Side-chain edits in an antibody Fv directed at a bacterial TOBE domain protein

The target was a bacterial TOBE domain protein, with the sequence: MKLSARNILAGKVTAVETGNVTTHVKIDIGGTVVTASITNEAAADLALKVGDEACAIIKASDVIVGKN

The starting antibody Fv, numbered sequentially along each chain, was: VH: QVQLVESGGGVVRPGRSLRLSCAASGFTFSSYSMNWVRQAPGKGLEWVAYINYGGSKKYYRDSVKGRFTISRDDSKNTLYLQMNSLRTEDTAVYYCARDLLNIPDDDFDLMIFAVWGLGTTVTVSS VL: DIVMTQSPLSLSVTPGEPASISCRSSQSLQEEGQVAVLDWYLQKPGHSPQLLIYLSFLRASGVPDRFSGSGSGTEYTLKISRVEAEDVGVYYCMQADEVPPTFGQGTKLEIK

This is the structural model for those sequences.
């Protein structure tokens, strides 16, 4: 049985901006930038720095498809 | 300091029960999915059971389904494994393991065992 | 269940020399254009396992950069660019693309 439908996209961290409760992380996934908002604890656990290799991990059900 | 400490192992005869505990400290226990992984003497690693944060999902390896129950008490920062109807092939060191990612979402699972306990030994022999 | 097969089952390495461990899965661990859920663990003698590499190529916190992971489809490799005495132990790959997650049988690394 396959675990959780998801997209795991390799990329590079281009920004880490720590707020009061959350950290905003930008990940370049091959010419497109994905923005994530994660808890400060999660960011510290991963020791995120600009330039790090990382993955954007996105639930399939959270991807919204738009069309003309 | 992130730490996991198992207890409750011992020597028992086949057919008996044991309850393992895993005490967690140094992180927000309620925000992480947890696992039990075992290692028979001289053998490799074998996943046993999974519980997501919040406890709404549980998975078991087939050989323990119906005999083992994983549970958690977030108020006590403790993971449990109730092992009933023990068999000689259940003899192993049992580790608790925390998943890497802090995911407060009960319908997303990604098993990456980032933090491991010290292990507790279960011996089932007649 | 996905079977994970490691090779070699043991290796003996001169300090400072490279080492390479491979892991083959019985089916692809990878969606097209996605990253495989394939992790590497080290169990040093007398210790609990520790995470080295996750998602096939990312180093866990505190893991030296002489460790690297790569691979795709059904073939994955852990490389150690220069083996040190502290690297002795048993290395396991694990897939977590499906339940049950399954480990390879382990590769014992020793120093010559």

All structures and binding effects described here were computed rather than measured.

Engineered into the starting design, heavy-chain tyrosine 32 to arginine and leucine 110 to methionine tightened predicted binding. Arg32 replaced a hydrogen bond to target Asp45 with a salt bridge, matching that helical residue's negative charge. Met110 packed against target Ile57, which leucine had only grazed, and heavy-chain Asp107 gained a backbone hydrogen bond to target Lys59. Neither edit could be credited alone, and both were carried forward in the incumbent, the best design so far.

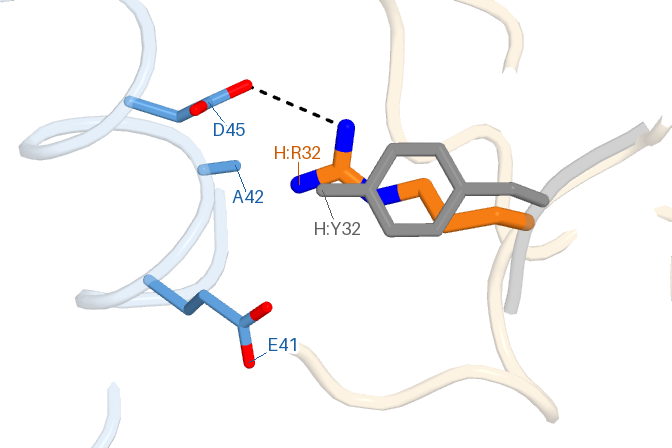
Heavy-chain tyrosine 32 (gray) to arginine (orange), with target Glu41, Ala42 and Asp45 (blue). Only one of the repeated predictions is pictured each time, with dashes for its possible hydrogen bonds; a bond that most other predictions lack is treated as absent in the text.

Light-chain phenylalanine 57 to histidine with glutamate 98 to glycine was a neutral pair for modelled binding. Packing faded between position 57 and target Ala10, Glu53 and Cys55, and between position 98 and target Met1 and Lys2, suggesting that neither patch was essential. The incumbent stayed.

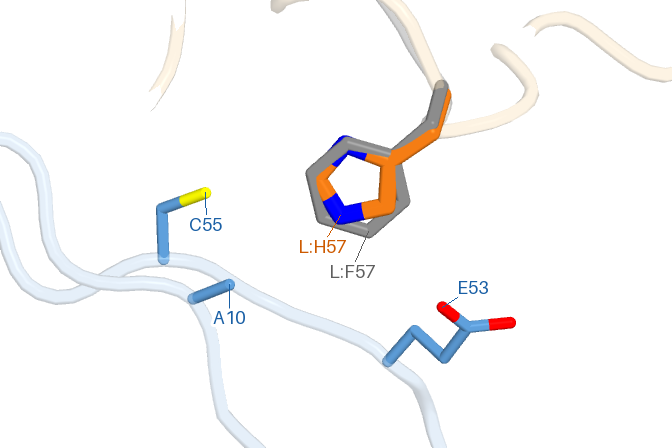
Light-chain phenylalanine 57 to histidine, with target Ala10, Glu53 and Cys55.

Against the target, heavy-chain tyrosine 59 to phenylalanine made for an essentially unchanged binder in the prediction, and was not kept. Either ring rested on target Met1 and Leu3, so the hydroxyl appeared dispensable.

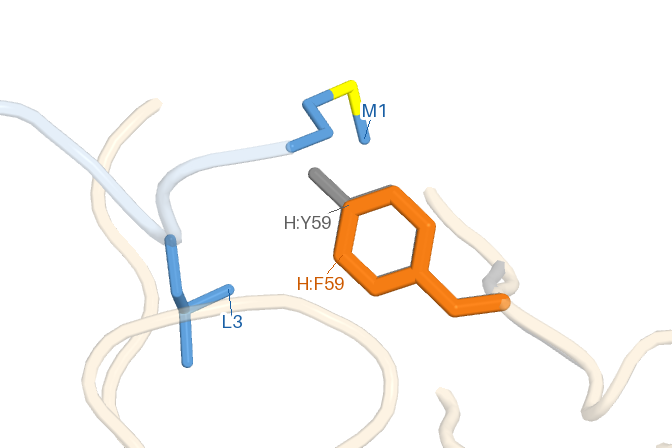
Heavy-chain tyrosine 59 to phenylalanine, with target Met1 and Leu3.

The next variant combined heavy-chain threonine 28 to tyrosine and aspartate 107 to tryptophan. Relative to the incumbent, predicted affinity was lowered, and the pair was dropped. Tyr28 kept the backbone hydrogen bond to target Glu41 but traded the side-chain bond for packing. Trp107 lay against target Lys59 without aspartate's salt bridge or backbone hydrogen bond. Either exchange of polar pairing for aromatic bulk could have been responsible.

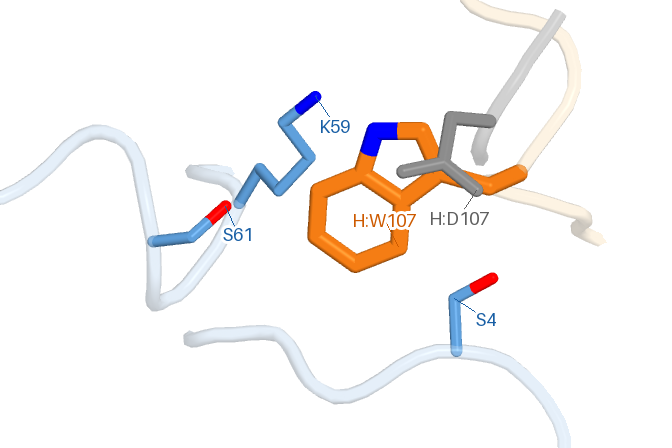
Heavy-chain aspartate 107 to tryptophan, with target Ser4, Lys59 and Ser61.

For heavy-chain arginine 32 to lysine with light-chain tyrosine 54 to arginine, the computed verdict was weakened binding. Lys32 still paired with target Asp45, but heavy-chain Arg98 lost its salt bridge to that residue. In the light-chain framework, Arg54 gave up tyrosine's marginal contact with target Leu46. The effects could not be separated, and the incumbent stood.

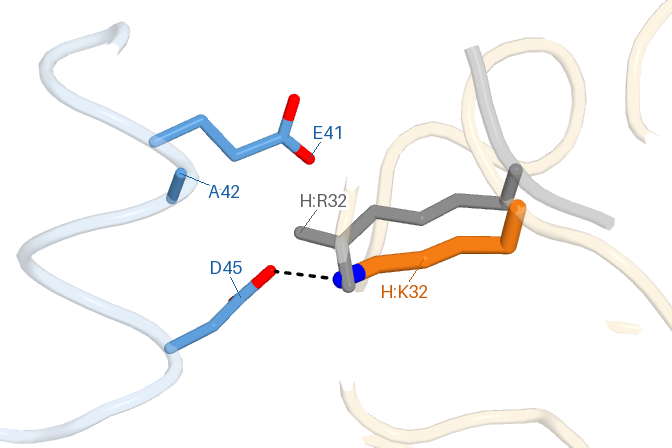
Heavy-chain arginine 32 to lysine, with target Glu41, Ala42 and Asp45.

The variant bearing light-chain glutamine 34 to serine and aspartate 97 to tyrosine was expected to associate about as readily as the incumbent, and did not replace it. Ser34 retained the hydrogen bond to the backbone of target Ile8, packing there instead of on Asn7 and Leu9. Tyr97 exchanged salt bridges to target Lys2 and Arg6 for hydrogen bonding and packing with Lys2, while its backbone stayed paired with target Leu3.

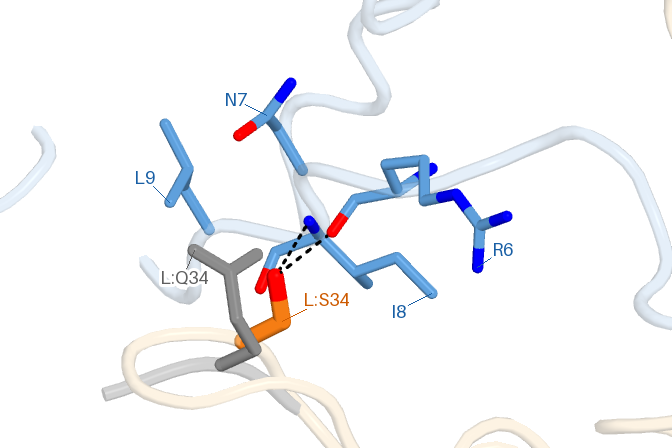
Light-chain glutamine 34 to serine, with target Arg6, Asn7, Ile8 and Leu9.

Introduced into the incumbent, heavy-chain asparagine 102 to leucine preserved predicted binding. Asparagine had brushed target Thr39 and Ala42, whereas leucine settled against Glu41 and Ala42. Heavy-chain Tyr59 meanwhile lost its packing on target Met1. The nonpolar side chain brought no net benefit and was set aside.

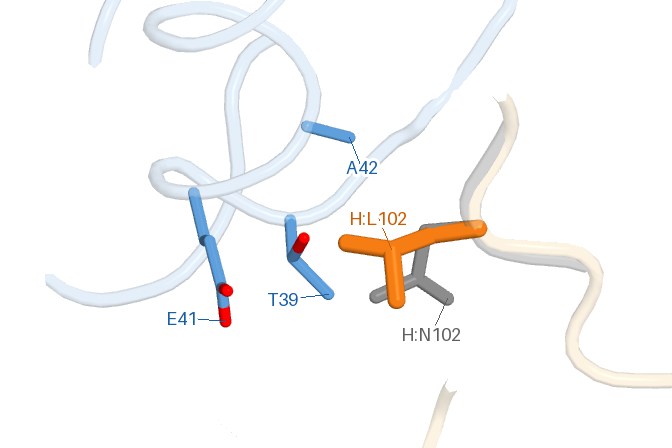
Heavy-chain asparagine 102 to leucine, with target Thr39, Glu41 and Ala42.

Heavy-chain aspartate 107 to threonine with methionine 111 to isoleucine amounted to a neutral change in computed binding, and was not adopted. Thr107 hydrogen-bonded to target Lys59 in place of the salt bridge and backbone bond, and Ile111 covered target Leu3 as methionine had. Charge at position 107 thus seemed optional, making its removal an incomplete explanation for the earlier tryptophan variant.

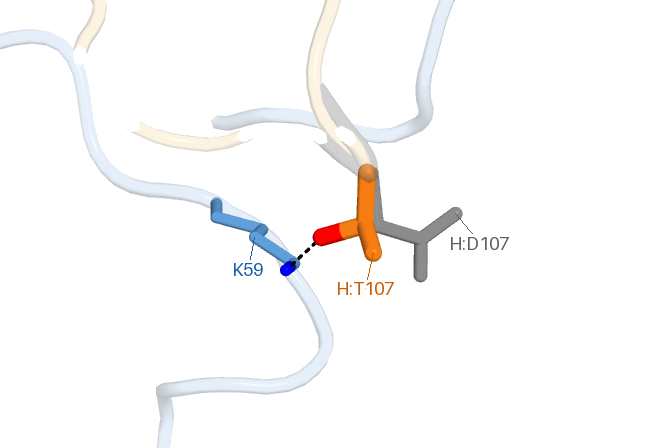
Heavy-chain aspartate 107 to threonine, with target Lys59.

Light-chain phenylalanine 57 to lysine made for a binder of much the same predicted strength, leaving the incumbent in place. The ring's packing across target Ala10, Glu53 and Cys55 shrank to a glancing contact with Ala10. As with histidine, this implied that the phenyl ring contributed less than its contacts suggested.

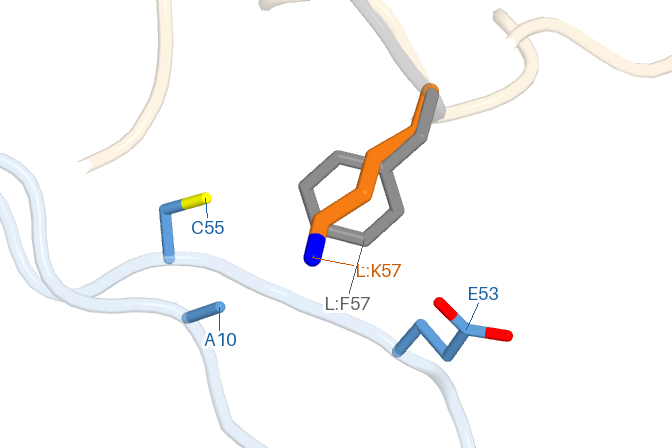
Light-chain phenylalanine 57 to lysine, with target Ala10, Glu53 and Cys55.

Heavy-chain asparagine 102 to glutamate was then paired with light-chain aspartate 97 to tyrosine. Predicted affinity was raised, and both entered the incumbent. Where asparagine had scarcely reached, Glu102 hydrogen-bonded to target Thr39 and packed against Thr39 and Ala42, despite the like charge of target Glu41 nearby. Tyr97 again traded its salt bridges for hydrogen bonding and packing with target Lys2. Since Tyr97 had already appeared in a neutral variant, glutamate's longer polar side chain was the likelier contributor, although neither edit was tested alone.

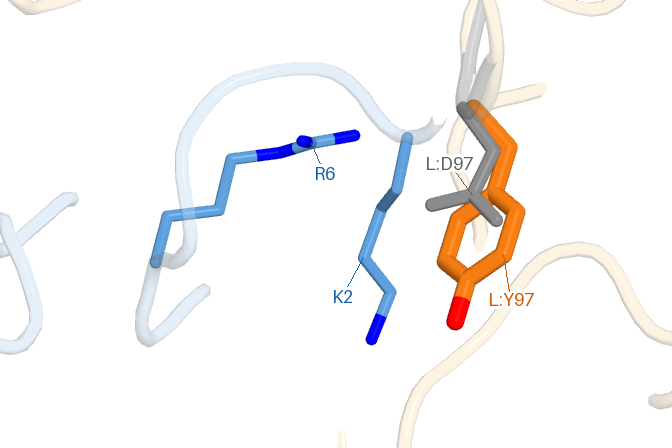
Light-chain aspartate 97 to tyrosine, with target Lys2 and Arg6.

For heavy-chain proline 104 to leucine, the prediction was improved binding, and this variant became the incumbent. Neither residue touched the target consistently, and light-chain Val99 lost its packing on target Met1, so the contacts did not explain the gain. Removing proline's backbone restraint may have let the third heavy-chain loop sit more comfortably.

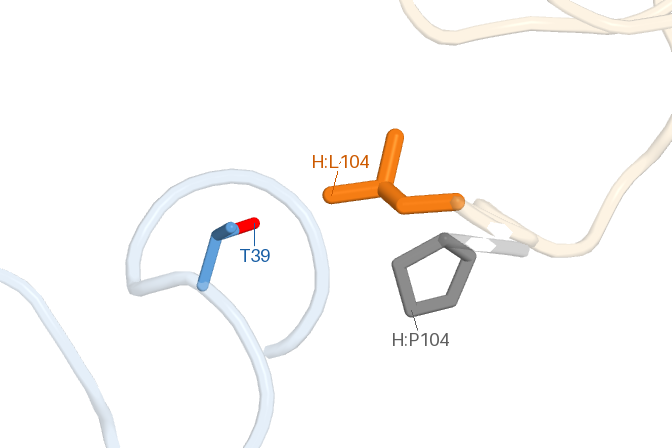
Heavy-chain proline 104 to leucine, with target Thr39.

With heavy-chain lysine 57 to asparagine and light-chain alanine 96 to serine, the Fv was expected to associate less readily than the incumbent, and neither edit was kept. Heavy-chain position 57 made no lasting contact in either form. Ser96 still grazed target Leu3 but no longer Arg6. Heavy-chain Phe108 lost its packing on target Ser4 and Arg6, although light-chain Glu31 gained a salt bridge to Arg6. The added hydroxyl may have unsettled this region.

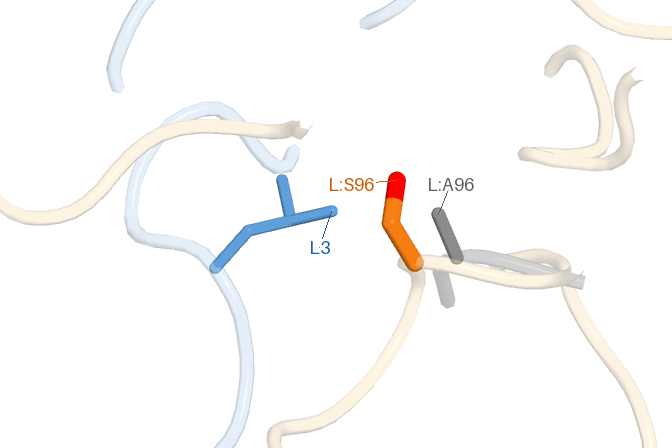
Light-chain alanine 96 to serine, with target Leu3.

Built into the incumbent, heavy-chain phenylalanine 108 to leucine and light-chain valine 99 to tyrosine left modelled binding about the same, and were not carried forward. Leu108 kept contact with target Ser4 and Lys59 but exchanged Arg6 and Ile57 for Ala5. Tyr99 retained the backbone bond to target Met1 and extended its packing from Leu3 onto Met1, possibly compensating.

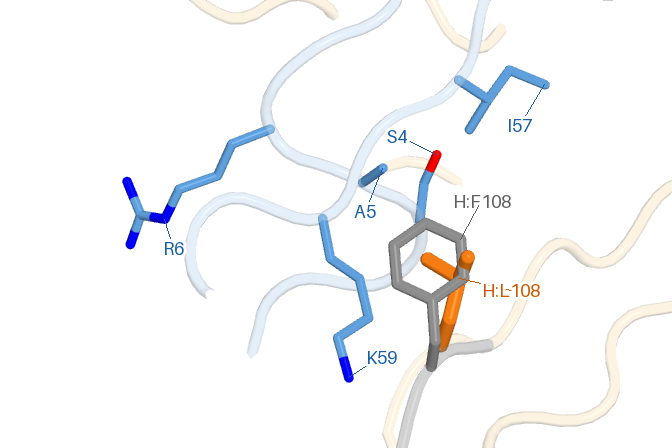
Heavy-chain phenylalanine 108 to leucine, with target Ser4, Ala5, Arg6, Ile57 and Lys59.

Heavy-chain phenylalanine 108 to leucine with light-chain alanine 96 to serine was a predicted downgrade, and the incumbent remained. Leu108 now packed only against target Arg6, losing Ser4, Ile57 and Lys59, while Ser96 skimmed target Leu3 and Arg6 as alanine had. Both variants containing Ser96 had fared worse, which cast suspicion on it without isolating it.

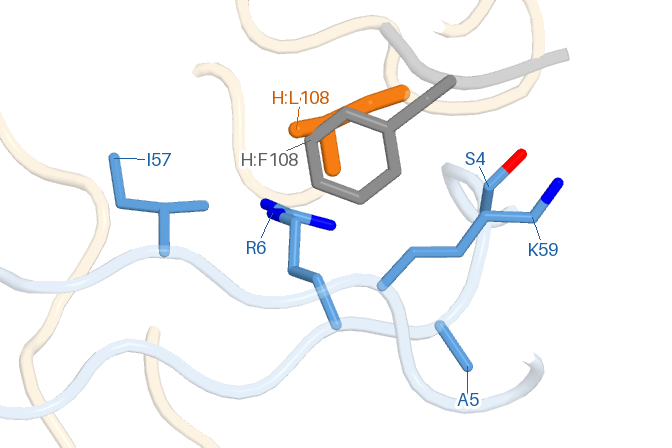
Heavy-chain phenylalanine 108 to leucine, beside target Ser4, Ala5, Arg6, Ile57 and Lys59.

Heavy-chain glutamate 102 to leucine with phenylalanine 108 to tyrosine made for a worse binder by computation, and was discarded. Leu102 gave up the hydrogen bond to target Thr39 and the packing on Thr39 and Ala42, resting on Glu41 instead. Tyr108 hydrogen-bonded to target Asp62 and the Lys59 backbone and packed against Ala5 and Lys59, but left Ser4, Arg6 and Ile57. The new polar bonds apparently did not repay the combined losses.

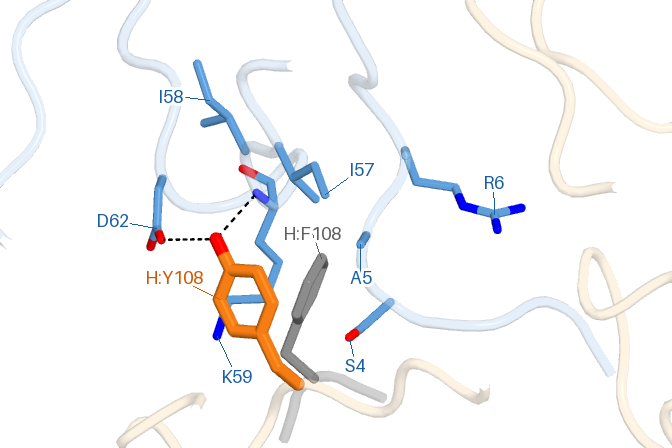
Heavy-chain phenylalanine 108 to tyrosine, with target Ser4, Ala5, Arg6, Ile57, Lys59 and Asp62.

The best design overall, predicted to bind far better than the start, carried heavy-chain Arg32, Glu102, Leu104 and Met110 with light-chain Tyr97: VH: QVQLVESGGGVVRPGRSLRLSCAASGFTFSSRSMNWVRQAPGKGLEWVAYINYGGSKKYYRDSVKGRFTISRDDSKNTLYLQMNSLRTEDTAVYYCARDLLEILDDDFDMMIFAVWGLGTTVTVSS VL: DIVMTQSPLSLSVTPGEPASISCRSSQSLQEEGQVAVLDWYLQKPGHSPQLLIYLSFLRASGVPDRFSGSGSGTEYTLKISRVEAEDVGVYYCMQAYEVPPTFGQGTKLEIK

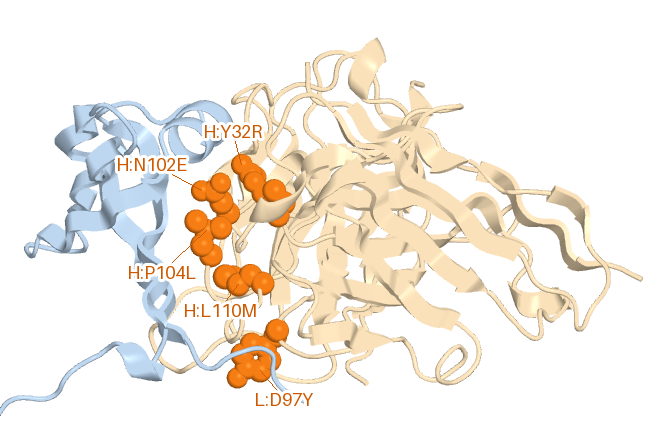
The final complex, with the target pale blue, the binder pale orange and the side chains that differ from the start as orange spheres.

Taken together, the predictions favored positive charge facing target Asp45, supplied by heavy-chain Arg32 and Arg98, and a polar side chain at heavy-chain position 102 able to reach target Thr39. Nearby, heavy-chain Thr28 hydrogen-bonded to target Glu41, and heavy-chain Leu100 covered target Leu46. They also favored nonpolar packing around target Ile57 from heavy-chain Phe108 and Met110, and leucine over proline at heavy-chain position 104, the only gain traced to a single edit.

In the light chain, the favored design paired the backbones of Val35, Tyr97 and Val99 with target Ile8, Leu3 and Met1, respectively, and set Tyr97 against target Lys2. Nonpolar light-chain Val35, Leu55 and Leu58 gathered around target Cys55, though these were never varied. Light-chain position 57 tolerated polar replacements, and heavy-chain position 59 did not need its hydroxyl. On the less certain evidence of paired edits, the predictions disfavored serine at light-chain position 96, bulky aromatics at heavy-chain positions 28 and 107 together, heavy-chain Lys32 with light-chain Arg54, and heavy-chain Leu102 with Tyr108.